Mutating a nanobody against a bacterial prolyl isomerase

The target is a bacterial peptidyl-prolyl cis-trans isomerase: MKRIFSRRLALLLVAGIFSIAGCSDQPLIGGGGGETDTASGLVKTDILLGEGGVAAARRKVTVHYTGWLYDENAPENKGKKFDSSRDSGKPYSFQLGAGQVIKGWDVGVSGMKEGGRRTLTIPPGLGYGARGYSNMIPANATLIFDVEMLGVD

The starting nanobody, numbered sequentially along its chain, is: QVQLVESVGGLVQPGDSLRLSCAASGPNFNKYNMAWFRQVPGKEREFVSHIATDGSTVYADSVEGRFTISRDSAKRTVYLQMNTLAPEDTAAYYCAAMSKKTFLPYNPSRYDSWGQGTLVTVSS

Predicted structure:
Amino acid sequence: MKRIFSRRLALLLVAGIFSIAGCSDQPLIGGGGGETDTASGLVKTDILLGEGGVAAARRKVTVHYTGWLYDENAPENKGKKFDSSRDSGKPYSFQLGAGQVIKGWDVGVSGMKEGGRRTLTIPPGLGYGARGYSNMIPANATLIFDVEMLGVD
Amino acid sequence: QVQLVESVGGLVQPGDSLRLSCAASGPNFNKYNMAWFRQVPGKEREFVSHIATDGSTVYADSVEGRFTISRDSAKRTVYLQMNTLAPEDTAAYYCAAMSKKTFLPYNPSRYDSWGQGTLVTVSS
Repeated sequence: MKRIFSRRLALLLVAGIFSIAGCSDQPLIGGGGGETDTASGLVKTDILLGEGGVAAARRKVTVHYTGWLYDENAPENKGKKFDSSRDSGKPYSFQLGAGQVIKGWDVGVSGMKEGGRRTLTIPPGLGYGARGYSNMIPANATLIFDVEMLGVD
Repeated sequence: QVQLVESVGGLVQPGDSLRLSCAASGPNFNKYNMAWFRQVPGKEREFVSHIATDGSTVYADSVEGRFTISRDSAKRTVYLQMNTLAPEDTAAYYCAAMSKKTFLPYNPSRYDSWGQGTLVTVSS
């Protein structure tokens, strides 16, 4: 699995005006599902693909999750843990795409199947932005979540 | 253990505003993070807004820009100012309290105490 990259920002400005048919000068990103959304900076990495129902907008999803602050020097970039549904053993349910969670979850959980596990790296614009939250989430923090899809209704 | 009582809700028209209050009784109001949740019959309770002890706030995307949470320590009260109300805001609104800081205020299992709820109806 390869990660997003970030070194090619200047080239993206020009490619939008002219599309050259058959040219693959922008293989920014590797393969299919679970890949980076380079427009938003969200990174989705499927650890285990599920086999059940598919999480889609307007469906109720039930997950276990663990969240960390991003730390480029930490193993798997997982810095300080700030929350996990596994600590209480109680999964969390929400309506996908309804704005009931941070934007990075509405976008990043979409397409998961029941039984699946996915890691989300969430840029600040899809998380808590410049405000952060208390002394737990700094301003402009990048977040990492491990998400297990337990149910799709 | 804190006890929470929401103000009376109401029936309003689309575009109207309404302010809910939640009075807390019991010790240590200043140690609780406070939140509002709402629930439409037949659906799960959904997060609306959260205010931490240091005043940090979090809003659900569906209400950000329209709703404002605030707290008054002297009155031991949390408020939810709801502006530009729409029919999809119709729900029972619940005040909730947690003593432990957490990143995901959206998770209702983090809240130790709950009010009985108050109905807000926005006519269609």

Every structure here is computed, and every verdict on binding is a prediction from a modeled interface, with nothing measured.

What happens if the binder's CDR2 takes A to I at position 52 and Y to R at position 59? The variant scores below the starting design, which remains the current lead. A52 sat against the target's Y133, and Y59 grazed its R131. The variant has no reliable pose, so crowding and charge repulsion are only possible explanations.

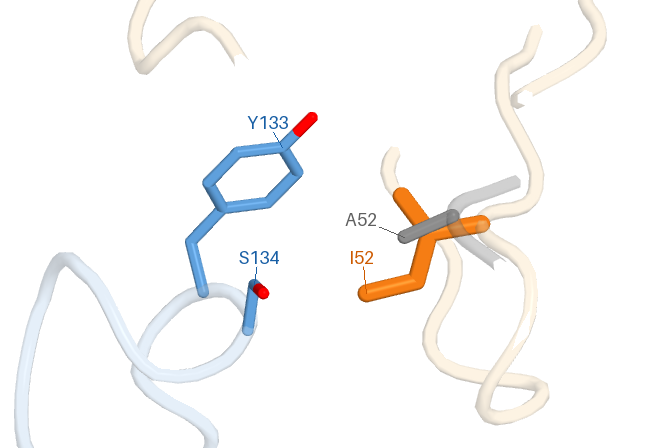
A to I at position 52 near the target's Y133 and S134, with the old side chain gray, the new one orange and target residues blue. These views use one predicted model apiece and draw its polar contacts as dashes; the text counts only contacts that most of the models share.

How about Y to H at position 106, in CDR3? By the model, this variant is more likely to bind, and it becomes the current lead. Tyrosine lay against the target's Y92, V101, I102 and Y128, hydrogen bonding to both tyrosines. The smaller histidine trades Y92 for Q100 and loses those bonds. The pose shifts, exchanging a salt bridge from the binder's E44 to the target's K60 for one from D61 to K103, while the binder's Y59 settles against R131. The benefit may come from this reseating as a whole.

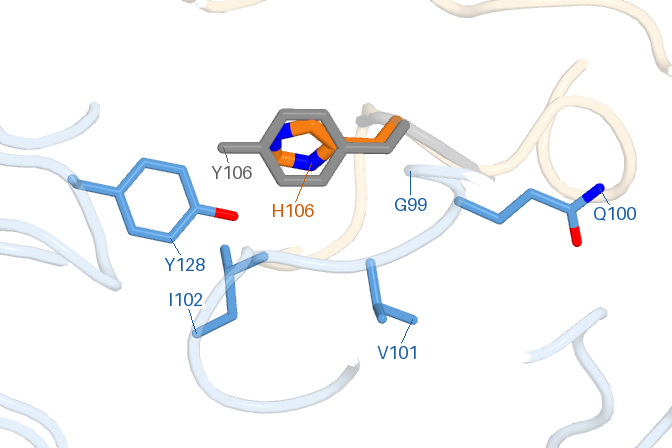
Y to H at position 106 among the target's Q100, V101, I102 and Y128, with the old binder laid onto the new pose.

What do P to Y at position 105 and N to D at position 107 do in CDR3? They score far below the current lead. Tyrosine rests on the target's Y128 and Y133, where proline only brushed Y128. Aspartate still touches the target's Y92 but loses asparagine's hydrogen bonds to Y92, S93 and Q100. Removing proline may also loosen the loop, though neither mutation can be blamed alone.

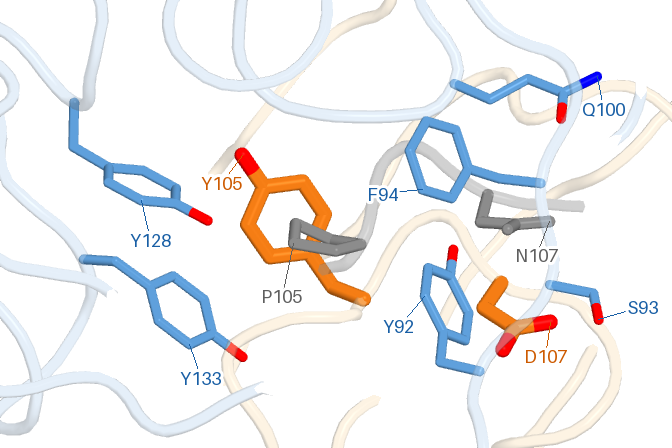
P to Y at position 105 and N to D at position 107, with the target's Y92, Q100, Y128 and Y133.

What follows from D to A at position 54 and Y to I at position 59, both in CDR2? The variant is far less likely to bind, by the model. D54 hydrogen bonded to the target's S134, and Y59 leaned on R131. Neither replacement keeps a steady contact, and alanine has no polar side chain to make that bond. CDR3 loses contacts too, suggesting that the effect spreads between loops.

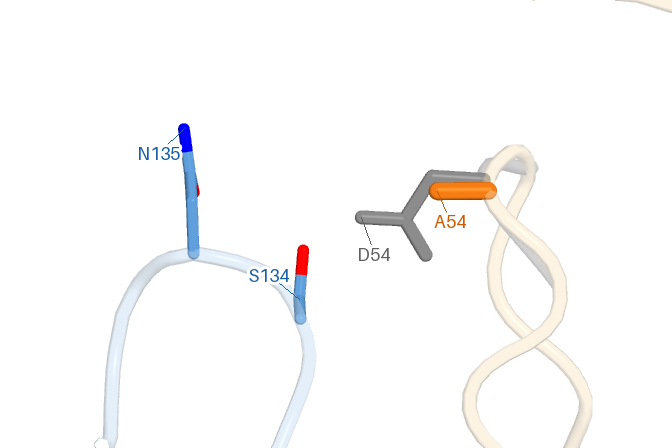
D to A at position 54 beside the target's S134 and N135.

And T to A at position 57 with Y to Q at position 59? This pair scores far below the current lead. T57 only skimmed the target's R131 and G132, while Y59 rested on R131, and neither new residue holds on to the target. Three variants replacing Y59 have now fared worse, hinting that its ring is useful, but each carried a second mutation.

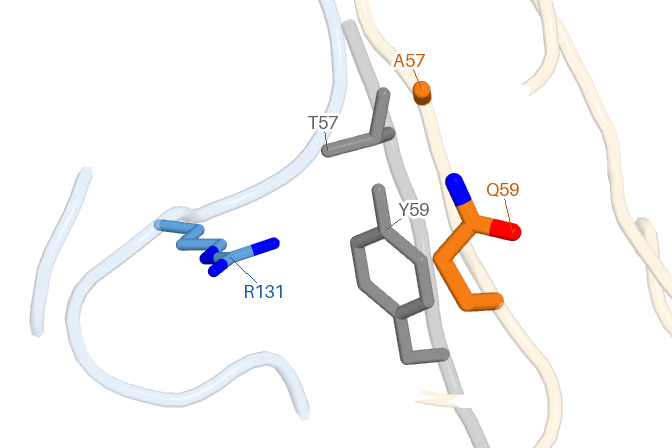
T to A at position 57 and Y to Q at position 59 near the target's R131.

Back in CDR3, what of N to I at position 107 and S to T at position 109? The result scores below the current lead. Isoleucine lies against the target's Y92 and V101, but asparagine's hydrogen bonds are gone. Position 109 makes only glancing contact either way. A polar side chain probably suits position 107 better, since it can engage the hydroxyl of Y92.

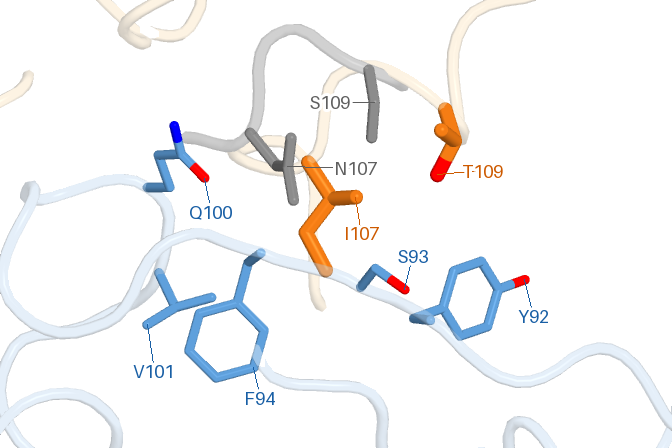
N to I at position 107 and S to T at position 109, with the target's Y92, S93, Q100 and V101.

How does the model take S to N at position 56, in CDR2, with F to L at position 103, in CDR3? It finds the variant far less likely to bind. S56 touched the target's Y133 and hydrogen bonded to the backbone of S134. F103 filled a largely aromatic pocket formed by the target's Y65, F82, D83, W105, Y128, M136 and F145. No dependable pose emerges, but leucine, smaller and lacking a flat ring, plausibly fills that pocket poorly.

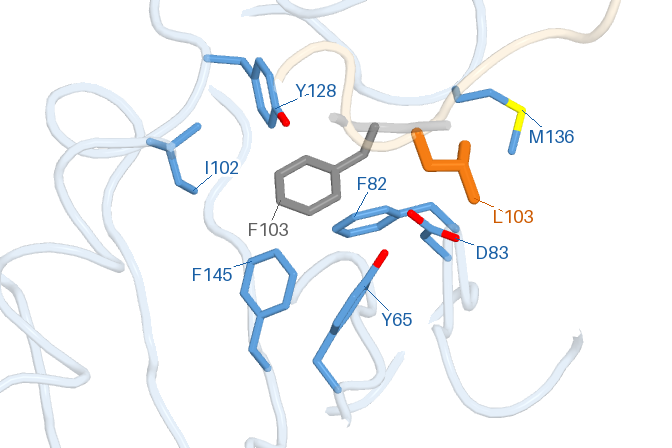
F to L at position 103 among the target's Y65, F82, Y128 and F145.

What about S to F at position 56 together with H to W at position 106? The variant scores above the current lead and takes its place. Phenylalanine gives up serine's hydrogen bond but spreads across the target's R131, Y133 and S134. Tryptophan keeps histidine's packing and adds hydrogen bonds to the backbone of the target's G99 and Q100. The binder's D54, T57 and T102 also gain hydrogen bonds, although Y59 leaves R131. Broader rings may cover these loops better, but the credit belongs to the pair.

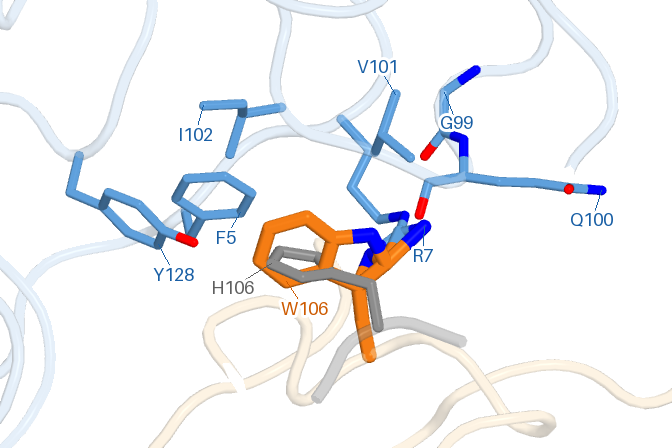
H to W at position 106 beside the target's G99, Q100, V101, I102 and Y128.

Where does K to Y at position 100, paired with F to L at position 103, leave CDR3? It scores far below the current lead, with no trustworthy pose. The binder's K100 had no lasting contact, whereas F103 occupied the pocket and bonded through its backbone to the target's D83 and Y128. Leucine has now fared badly with two different partners, making it the likelier cause.

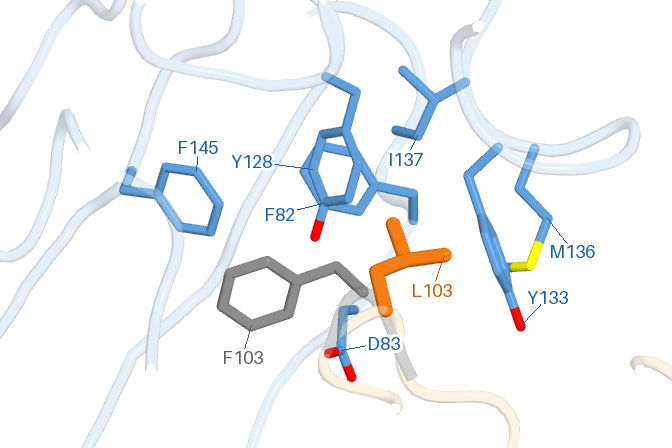
F to L at position 103 with the target's F82, D83, Y128 and F145.

What comes of T to M at position 102 and W to Y at position 106? By the model, binding is far less likely. Methionine has no hydroxyl to replace threonine's hydrogen bond to the target's D83. Tyrosine keeps some packing but loses the target's I102 and the bonds to G99 and Q100. The pose moves and the binder's F103 slips off Y65, so either mutation may be unsettling the loop.

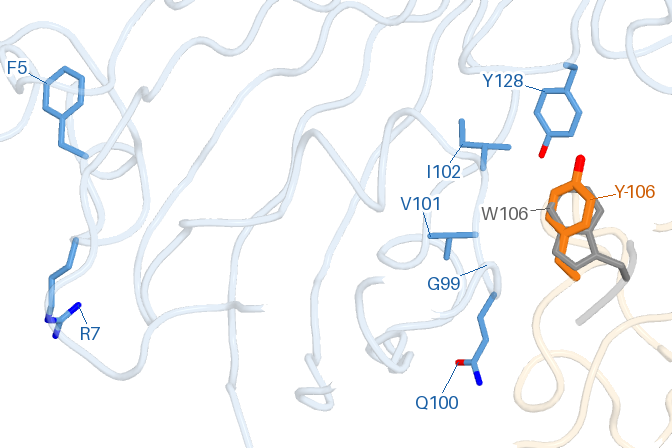
W to Y at position 106 near the target's G99, Q100, I102 and Y128.

How does CDR2 respond to A to R at position 52 and F to W at position 56? The variant scores far below the current lead. A52 lay just at the edge of the target's Y133 and S134, which F56 covered along with R131. Both replacements are larger and may overcrowd this spot, though the model offers no firm pose to check.

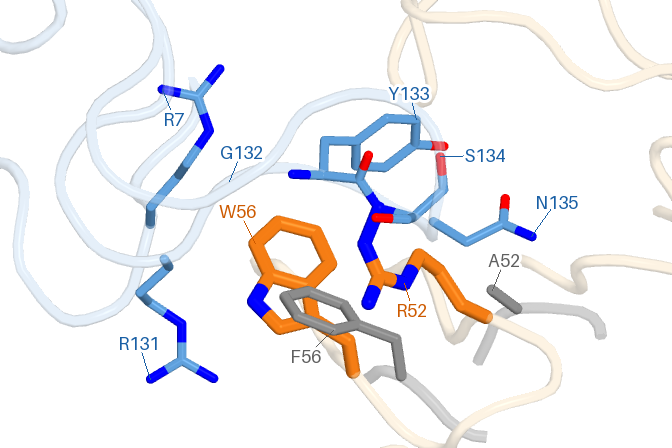
A to R at position 52 and F to W at position 56 along the target's R131 to N135.

And D to Q at position 54 with F to I at position 56? These make binding far less likely, by the model, and leave the pose uncertain. D54 hydrogen bonded to the target's S134 and the backbone of N135, while F56 lay on the same loop. Glutamine is longer and uncharged, and isoleucine has no flat face, so either could spoil the fit.

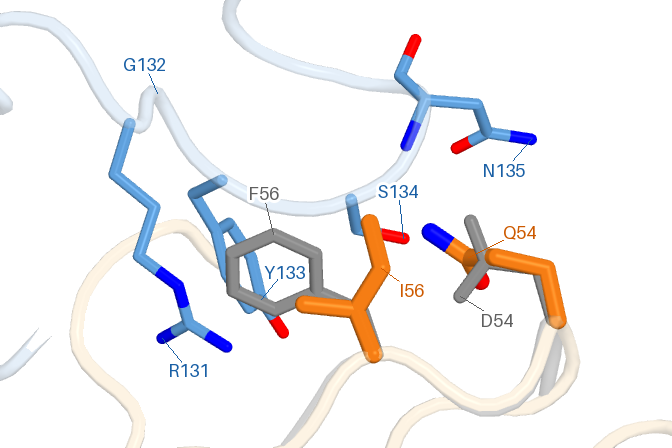
D to Q at position 54 and F to I at position 56 by the target's R131 to N135, with the variant laid onto the earlier pose.

What does F to Y at position 103 do on its own? It scores far below the current lead, and no convincing pose remains. The only addition is a hydroxyl, on a ring that was enclosed by the target's Y65, F82, I102, W105, Y128 and F145. The pocket seems to lack either room or a bonding partner for it. Here the outcome traces to a single mutation.

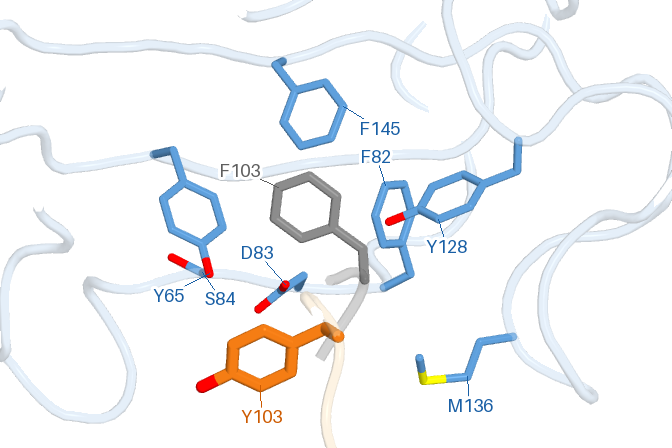
F to Y at position 103 among the target's Y65, F82, Y128 and F145.

What about W to R at position 106 and N to S at position 107? The variant is less likely to bind, by the model. Arginine merely brushes the target's G99 and Q100, losing tryptophan's hydrogen bonds and its packing on V101, I102 and Y128. Serine keeps the bond to the target's Y92 but not the one to Q100. A flexible, charged chain is probably a poor match for the hydrophobic patch that tryptophan covered.

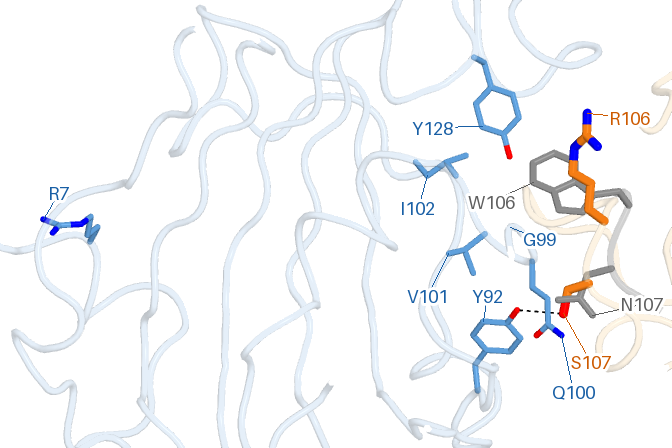
W to R at position 106 and N to S at position 107, with the target's Y92, G99, Q100, V101, I102 and Y128.

How do F to N at position 103 and W to H at position 106 fare? They score far below the current lead, without a credible pose. Both rings being replaced touched the target's I102 and Y128. Histidine served at position 106 in an earlier lead, so suspicion falls mainly on placing a small, polar asparagine where phenylalanine filled the pocket.

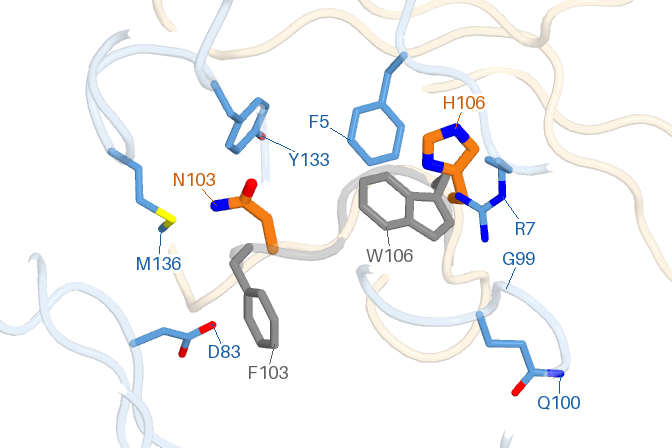
F to N at position 103 and W to H at position 106 near the target's D83, Q100 and M136, with the variant laid onto the earlier pose.

What happens with K to Q at position 100 and N to D at position 107? The variant scores above the current lead and replaces it. Glutamine lightly touches the target's S88, where lysine had no steady partner. Aspartate loses the bond to the target's Q100 but both hydrogen bonds to Y92 and rests against it, and the binder's R110 now meets Y65. These small shifts do not clearly explain the gain. The same aspartate scored far lower alongside Y105 in an earlier background, so context appears to matter.

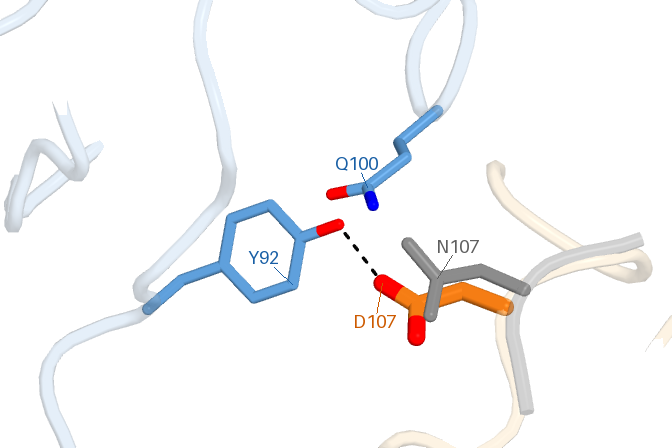
N to D at position 107 beside the target's Y92 and Q100.

That variant is the best overall, scoring far above the start with a confidently predicted interface. It carries S to F at position 56, K to Q at position 100, Y to W at position 106 (by way of H) and N to D at position 107: QVQLVESVGGLVQPGDSLRLSCAASGPNFNKYNMAWFRQVPGKEREFVSHIATDGFTVYADSVEGRFTISRDSAKRTVYLQMNTLAPEDTAAYYCAAMSQKTFLPWDPSRYDSWGQGTLVTVSS

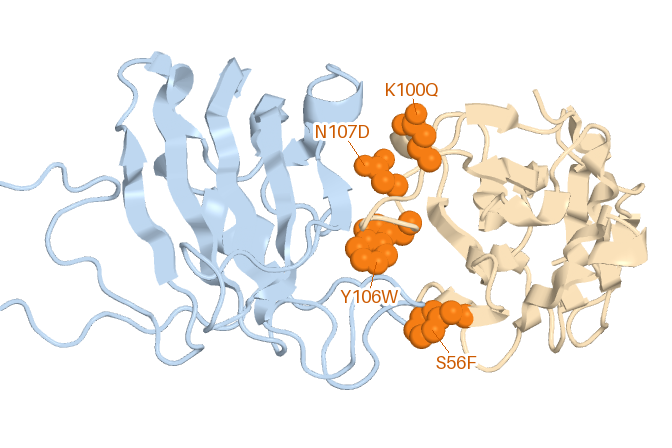
The whole final complex, with the target pale blue, the binder pale orange and side chains that differ from the start as orange spheres.

What, then, does this target want? The predictions favor phenylalanine at binder position 103 above all, filling the aromatic pocket around the target's Y65, F82, W105, Y128 and F145. Near it they favor tryptophan at 106 against the target's I102 and Y128, a hydroxyl at 102 for D83, and a small polar residue at 107 for Y92. In CDR2, they favor aspartate at 54 and phenylalanine at 56 along the target's R131 to N135, with H50 bonding to Y133.

They disfavor tyrosine, leucine or asparagine at binder position 103, bulk at 52, arginine at 106, and the loss of P105 or Y59. Apart from tyrosine at 103, these warnings rest on paired mutations and are less certain.